The target is a bacterial protein containing a DUF2958 domain, and the sequence used here may represent just that domain. The binding site combines helices, strands and loops, with many charged side chains among its hydrophobic ones.

Target sequence: MMARYKERGYKMNLMTQELLAKFSKVGRQGNNPDPLVIAKFFNPCGRQTWLATEYDPQERMFFGYVSLFNTEHENEFGYFSLEDLLVLRIKPFGLAIERDLYFDPAPLSVVKKRETIY

The binder was an antibody Fv, which started as: VH: QVHLVQSGSELKKPGASVKVSCKASGYTFNIYTIKWVRQAPGQGLEWMGWISIELGASAYAQGFTGRFVFSLDTSVDTAFLEISSLKTEDTGIYYCATKVVEPSEEDENVLKYSEVWGRGTLVTVSS VL: QSVLTQPPSASGTPGQSVNISCSGSSSNIGSNLVYWYQQLPGTAPKLLIYRNDKRASGVPDRFSGSKSDTSASLAISGLRSEDEADYYCATKDDSTSDFLFGGGTKLTVL

Predicted structure:
């Protein structure tokens, strides 16, 4: 049986049909120095944050701004897969990465101020 | 393990149609896309496009937006490529492929990536 | 004519190292992840390298990938006779939104 992503039960899905449509409508943002952030994924017990600006549904690959320790030197744009986010478990409680359900898309500069991300 | 089993070779005349199947078997829970690749005799690999099992939608490369149709029958875990109005330049081997991932033995948070490819289906279009 | 340019052939002797280049542009290699495939004679392609420099499951560490600017390279160290195959780079091109393969490089091992 091929995977039925949407039938996974109680836990929040990191990717939805609505979100896929938003990424598809916006497309690539490589020519935009202040790209629109479409989704936020985060560690519910720490500071790790993934601000996704693009998604490639062929490879299930995001592009966005990644903040693991929230320092200017280490925060950077990068690629991260949907599978990587789904498998990650955060010690000490083994919690999964979550999607911010109340996230309002905005340019990266606005999101950085709003979320206190450098 | 995941396997992709493709249908047997086809001999067709110009103007006919062909439907190539690509059946997934084994641990298919983590298959999300099926990719299609053509290879003409003695030539390199040519990207045709992909179909999302997740979305139920297809994307076709430039040059494959007309006579080529990807489809799925999820009841039998099978993807299909249909080519209509066959031309002699459609002669070649047609591959299906999918990405597979699994946790590493050393750390369940580290993924191991590979791809599974079908053996290919030879389609010969000859007068 | 492939958008991703590879030398049509390369060669080496057992135990030697070889590099296979893949030249593109800012709209493909410069902006997107690069993949490398091996195709042994009469067989389906096999993924060697994904996301520029990561080895696929089961691929020996004598295969490595890299990219710089708008070019990518596959390095094969400790050449063996079974490495004789066609090698393809691949990536997405932003101008068409299509994935595409390089023209391929036929590697001959003495």
């Amino acid at each position: 049986m091929m995977a039925r992503y949407k039938e996974r039960g109680y836990k929040m899905n990191l990717m939805t049909q609505e979100l896929l449509a938003k990424f598809s409508k916006v497309g690539r943002q490589g020519n935009n120095p202040d790209p629109l952030v479409i989704a936020k994924f985060f560690n519910p017990c720490g500071r790790q944050t993934w601000l996704a600006t693009e998604y490639d549904p062929q490879e299930r690959m995001f592009f966005g701004y990644v903040s693991l320790f929230n320092t200017e030197h280490e925060n950077e744009f990068g690629y991260f897969s949907l599978e990587d986010l789904l498998v990650l478990r955060i010690k000490p409680f083994g919690l999964a990465i979550e999607r911010d359900l109340y996230f309002d898309p905005a340019p990266l500069s606005v999101v950085k101020k709003r979320e206190t991300i450098y | 393990q995941v396997h992709l089993v493709q249908s047997g070779s086809e001999l067709k005349k110009p103007g006919a149609s062909v439907k190539v199947s690509c059946k997934a078997s084994g641990y298919t829970f983590n298959i999300y896309t099926i990719k299609w690749v053509r290879q003409a005799p003695g030539q390199g690999l040519e990207w045709m496009g992909w179909i999302s099992i997740e979305l139920g939608a297809s994307a076709y490369a430039q040059g494959f937006t007309g006579r080529f149709v990807f489809s799925l029958d999820t009841s039998v875990d099978t993807a299909f490529l249909e080519i209509s109005s066959l031309k002699t330049e459609d002669t070649g081997i047609y591959y299906c492929a999918t990405k597979v991932v699994e946790p590493s033995e050393e750390d369940e948070n580290v993924l191991k990536y590979s791809e599974v490819w079908g053996r290919g289906t030879l389609v010969t279009v000859s007068s | 004519q492939s958008v991703l340019t590879q030398p049509p052939s390369a060669s080496g002797t057992p135990g030697q190292s070889v590099n296979i280049s893949c030249s593109g542009s800012s709209s493909n290699i410069g902006s997107n992840l690069v993949y490398w495939y091996q195709q042994l004679p009469g067989t389906a392609p096999k993924l060697l390298i994904y996301r520029n420099d990561k080895r696929a499951s089961g691929v020996p560490d004598r295969f490595s990938g890299s990219k710089s600017d708008t070019s990518a390279s596959l390095a094969i160290s400790g050449l063996r006779s079974e490495d004789e195959a066609d090698y393809y780079c691949a990536t997405k091109d932003d101008s068409t939104s299509d994935f595409l393969f390089g023209g391929g490089t036929k590697l001959t091992v003495l």

Binder residues are marked HC (heavy chain) or LC (light chain) and numbered sequentially along each chain. Unmarked residues belong to the target. Every structure and every effect on binding comes from computation, not experiment. Each variant was built on the best design so far, called the parent.

The first variant combined HC T28V/K35F with LC S31I/D94N. HC T28 had hydrogen-bonded to the backbone of M1, and the LC S31 backbone to R28 and Y79. HC K35 and LC D94 had formed salt bridges with E59 and R28, respectively. Versus the parent, the variant was predicted to bind far worse. No reliable pose emerged, but removing both charge pairs was a plausible cause.

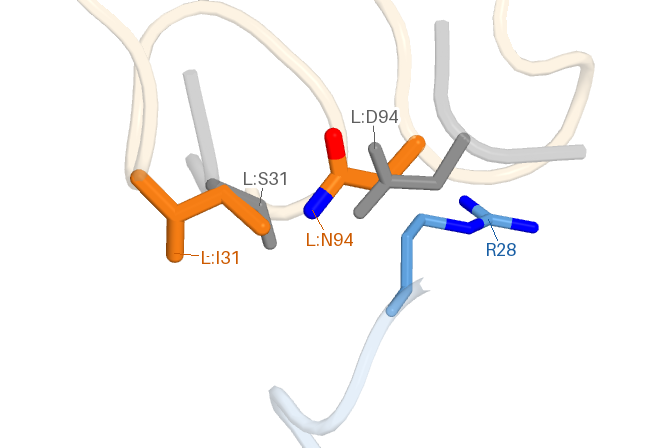
LC S31I/D94N near target R28, with old side chains in gray, new ones in orange and target residues in blue. Only one of the repeated predictions is pictured each time, with dashes for its possible hydrogen bonds; the text follows the consensus of the predictions, so the two can differ.

HC I31A/I53V shortened two isoleucines. HC I31 had grazed M2 and A3, while HC I53 had packed against M2. The pair probably left the binder holding the target less tightly, according to the prediction. Its placement was uncertain, though smaller side chains may have covered the methionine less well.

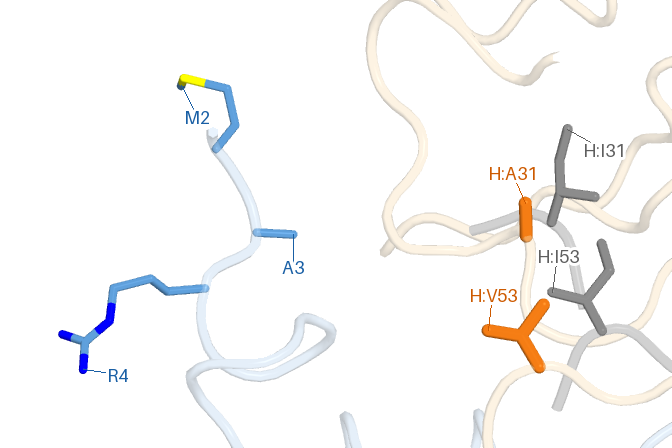
HC I31A/I53V with target M2, A3 and R4.

HC Y32I/E54Q altered two neighbours of R60. The tyrosine had rested against it and A3, and the glutamate had made a salt bridge to it. The computed outcome was a large loss of binding, with no dependable pose. Glutamine resembles glutamate but is neutral, so R60 may have been left without a counter-charge.

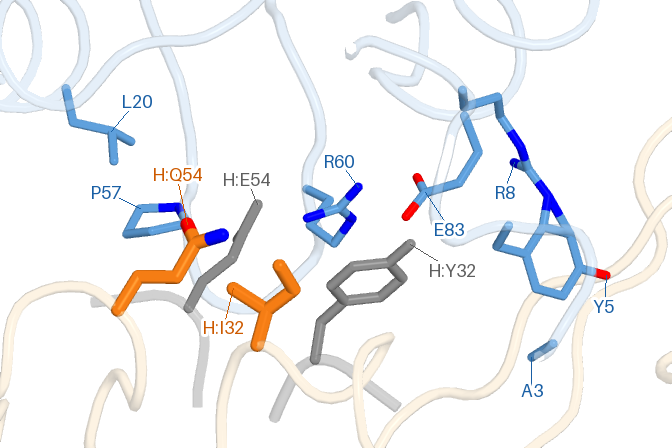
HC Y32I/E54Q with target residues including A3, P57 and R60.

In HC F29I/Y32W/K35E/Y113F, the original phenylalanine had brushed M1 and A3, and the tyrosine at HC 32 had packed on A3 and R60. HC K35 had paired with E59, and HC Y113 had hydrogen-bonded to S81. Following these replacements, the complex was predicted to be much less stable and could not be placed with confidence. Putting an acid opposite E59 could have turned attraction into repulsion, although the other changes may have contributed.

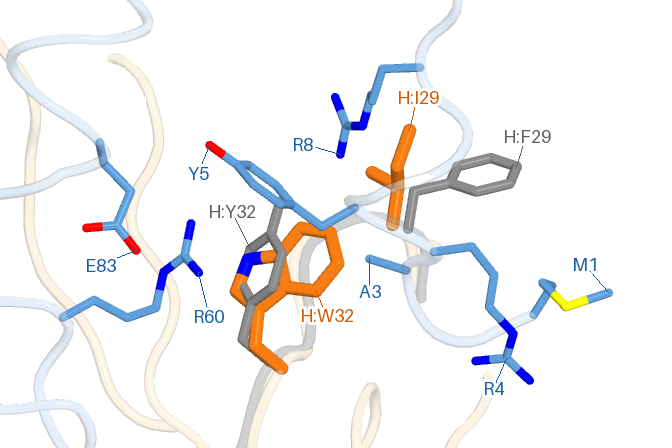
HC F29I/Y32W, overlaid on the parent's pose, with target residues including M1, A3 and R60.

The next variant joined HC E54D, at the salt bridge to R60, with LC F99Y, where phenylalanine had only skimmed Q58. When they entered the parent, predicted binding improved. HC D54 kept the bridge, while LC Y99 hydrogen-bonded to D56 and packed against D56, Q58 and E59. HC K35 also gained contact with Q58, and HC L55 with T16 and Q17. The added hydroxyl seemed well suited to this polar patch, though neither replacement was tested alone. Both were carried forward.

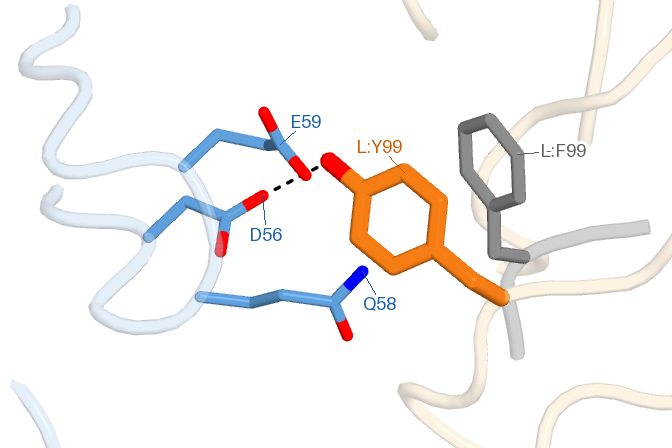
LC F99Y with target D56, Q58 and E59.

HC K35V/K99Q removed two lysines. HC K35 had packed on Q58 and paired with E59, while HC K99 had bonded to the E59 backbone and paired with E83. After this change, the binder was expected to bind more loosely. The valine still met Q58, but the glutamine hardly reached E59. Both salt bridges vanished, along with one between LC R51 and D84, suggesting that these target acids favored positive partners.

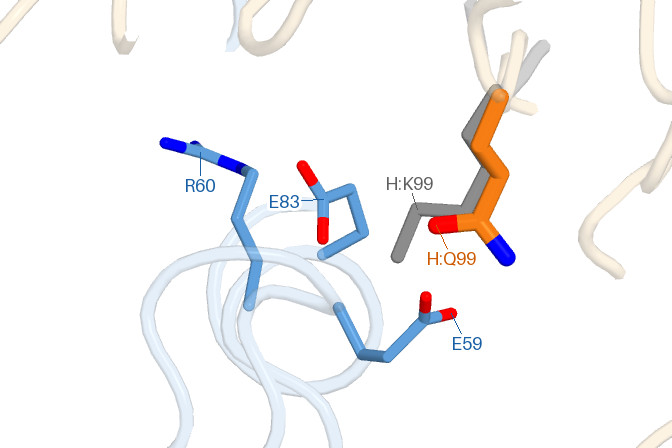
HC K99Q with target E59, R60 and E83.

HC T33V replaced a threonine that had lightly touched P57, Q58 and R60. Compared with the parent, it bound better in the model. The valine packed against Q58 and R60. Exchanging a hydroxyl for a methyl changes shape very little, so this spot probably preferred a nonpolar surface against the carbon portions of those side chains. This variant became the parent.

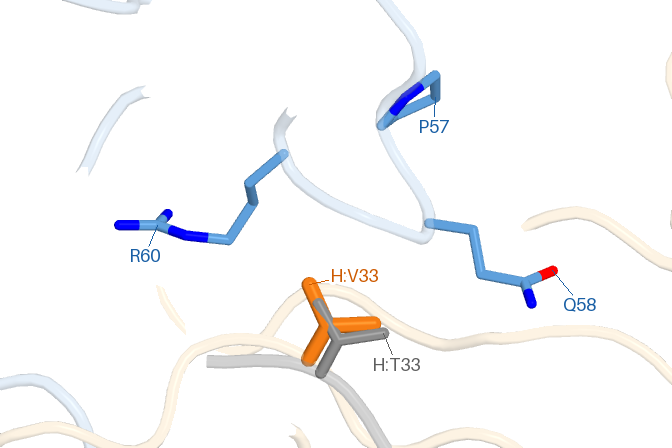
HC T33V with target P57, Q58 and R60.

HC D54V/Y113H was then combined with LC R51N/D94Q. HC D54 had paired with R60, and HC Y113 had hydrogen-bonded to S81 and D84. LC R51 had packed on M61 and paired with D84, and LC D94 had packed and paired with R28. The prediction was that this set probably loosened the binder's grip. Both new HC residues lacked lasting contacts, LC N51 scarcely met M61, and LC Q94 kept only packing on R28. Small gains at Q58 and E59 apparently could not offset the lost salt bridges.

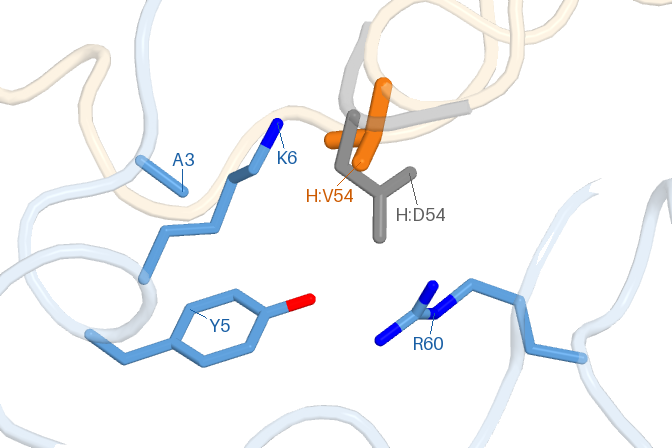
HC D54V with target A3, Y5, K6 and R60.

HC L55F enlarged a leucine that had lain against M15 and T16. The predicted outcome was no real change in binding. The ring reached Y5 and Q17 as well, while LC Y99 lost its packing on E59. Touching more residues did not in itself help, and the leucine stayed.

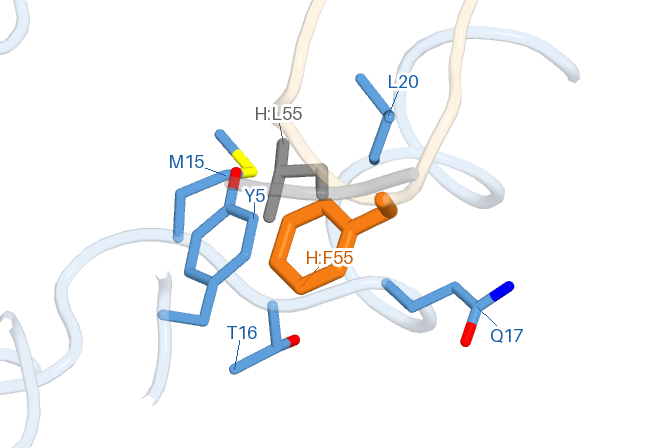
HC L55F with target Y5, M15, T16, Q17 and L20.

HC T28V/I53G/A57F came together with LC Y99R. HC T28 had grazed M1 and M2, HC I53 had packed on M2, and HC A57 had just reached L20. LC Y99 had bonded to D56 and lain against D56, Q58 and E59. Following these replacements, the modelled complex was far less stable, with no trustworthy pose. Losing the tyrosine's fit or the isoleucine's packing could have been responsible.

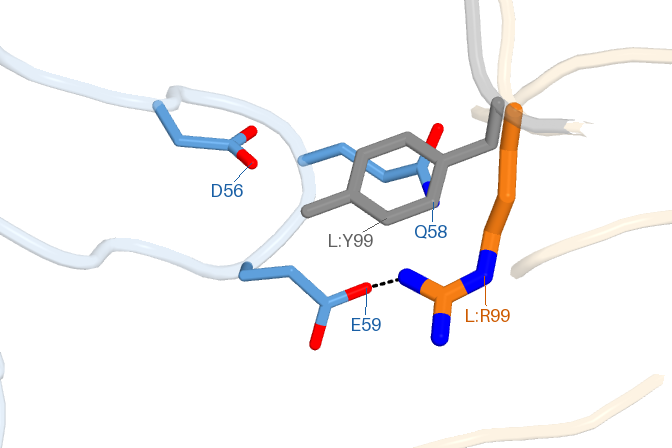
LC Y99R with target D56, Q58 and E59.

Next came HC I31V/Y32D/Y113W with LC K92R. HC I31 had brushed M2, HC Y32 had packed on R60, HC Y113 had bonded to S81 and D84, and LC K92 had grazed D56. Once these were introduced, computed binding improved. The pose shifted, and HC D32 took over the R60 salt bridge from HC D54. HC W113 packed on M61 and LC R92 on D56, while HC V31 made no stable contact. The new charge pair and packing may have outweighed the drawbacks: LC R92 lay near the like-charged R28, LC R51 lost its bridge to D84, and HC D77 left M1. All four replacements were kept, with none individually credited.

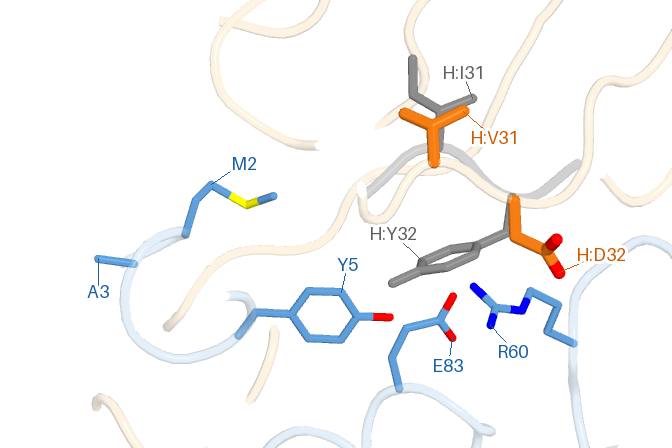
HC I31V/Y32D with target M2, A3, Y5, R60 and E83.

HC N30L/L55K/P103K was paired with LC Y35E. HC L55 had packed on M15 and T16, HC N30 had skimmed K6 and R60, and LC Y35 had skimmed E59. HC P103 had made no consistent contact. Afterwards, the binder was expected to bind far more loosely, and its pose was unresolved. A charge beside M15, an acid near E59 and a CDR-H3 loop without its proline were all possible causes.

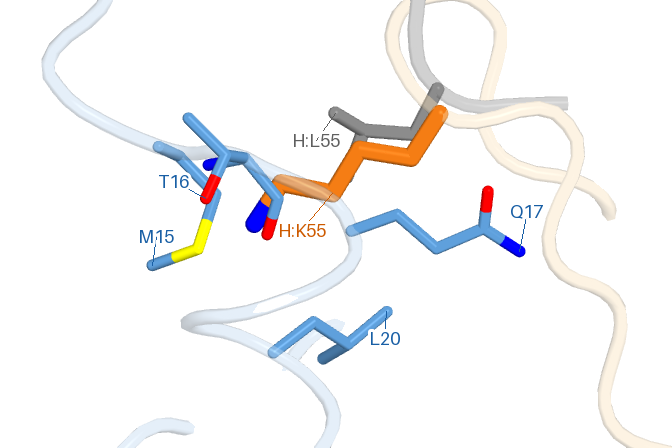
HC L55K, overlaid on the parent's pose, with target M15, T16, Q17 and L20.

HC K35R accompanied LC L33P/Y35G/D94Q. HC K35 had packed on Q58 and E59 and paired with the latter. LC L33 had packed on Y79, LC Y35 had grazed E59, and LC D94 had paired with R28. Against the parent, predicted binding was far worse, and no convincing pose was found. Proline and glycine may have distorted CDR-L1 while R28 lost its acidic partner, so this said little about the arginine itself.

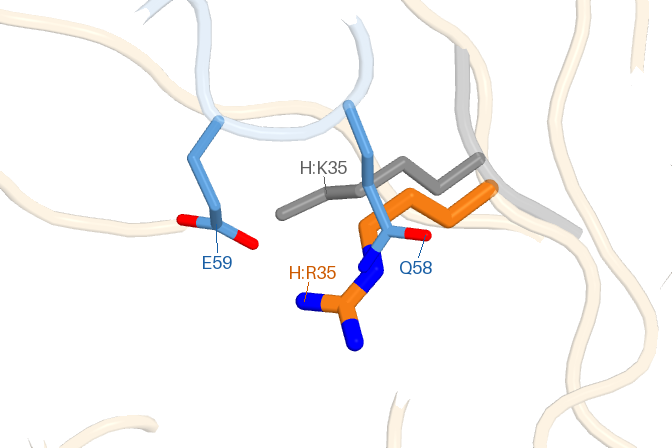
HC K35R with target Q58 and E59.

In HC K99R/L111V, the lysine had engaged the E59 backbone and E83, and the leucine had packed on E83 and V87. Judging by the model, the binder probably held the target just as tightly. The arginine bridged both E59 and E83 but approached the positive R60, and the valine retained only V87. Gains and losses may have cancelled, and the parent was kept.

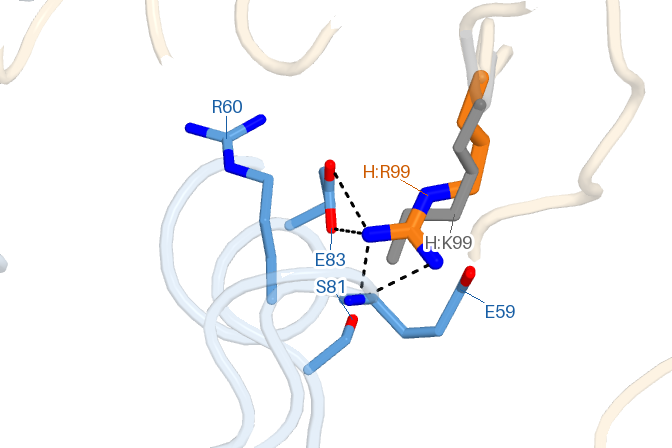
HC K99R with target E59, R60, S81 and E83.

HC L55W with LC N32S changed a leucine packed on M15 and T16 and an asparagine hydrogen-bonded to R28. The computed outcome was a loss of binding. Yet the tryptophan added M12 and Q17, the serine still bonded to R28, and LC R51 regained its bridge to D84. These contacts did not explain the decline.

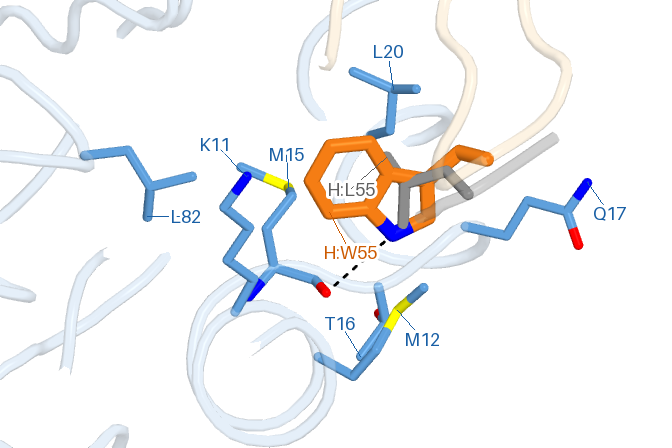
HC L55W with target residues including M12, M15, T16 and Q17.

The best design overall carried HC I31V/Y32D/T33V/E54D/Y113W and LC K92R/F99Y. It had a confidently modelled interface and was predicted to bind far better than the starting Fv.

Final sequence: VH: QVHLVQSGSELKKPGASVKVSCKASGYTFNVDVIKWVRQAPGQGLEWMGWISIDLGASAYAQGFTGRFVFSLDTSVDTAFLEISSLKTEDTGIYYCATKVVEPSEEDENVLKWSEVWGRGTLVTVSS VL: QSVLTQPPSASGTPGQSVNISCSGSSSNIGSNLVYWYQQLPGTAPKLLIYRNDKRASGVPDRFSGSKSDTSASLAISGLRSEDEADYYCATRDDSTSDYLFGGGTKLTVL

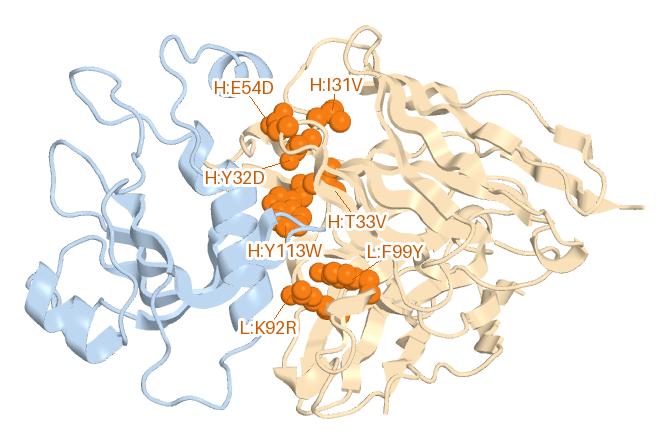
The final complex, with the target in pale blue, the binder in pale orange and side chains that differ from the start as orange spheres.

For this target, the predictions favored matched charges around a closely packed segment from D56 to M61. They favored an acid facing R60, supplied by HC 54 or later HC 32, and another at LC 94 facing R28. Positive side chains suited HC 35 and HC 99, opposite E59 and E83. The clearest single lesson was the preference for valine over threonine at HC 33, against Q58 and R60. The best design also placed tyrosine at LC 99 to bond with D56, tryptophan at HC 113 on M61, and leucine at HC 55 on M15 and T16, where larger rings brought no predicted benefit.

The predictions argued against neutralizing those charge pairs, putting acids near E59, shrinking HC I53, or placing proline and glycine in CDR-L1. These warnings all came from combined replacements, so each is less certain for any one position.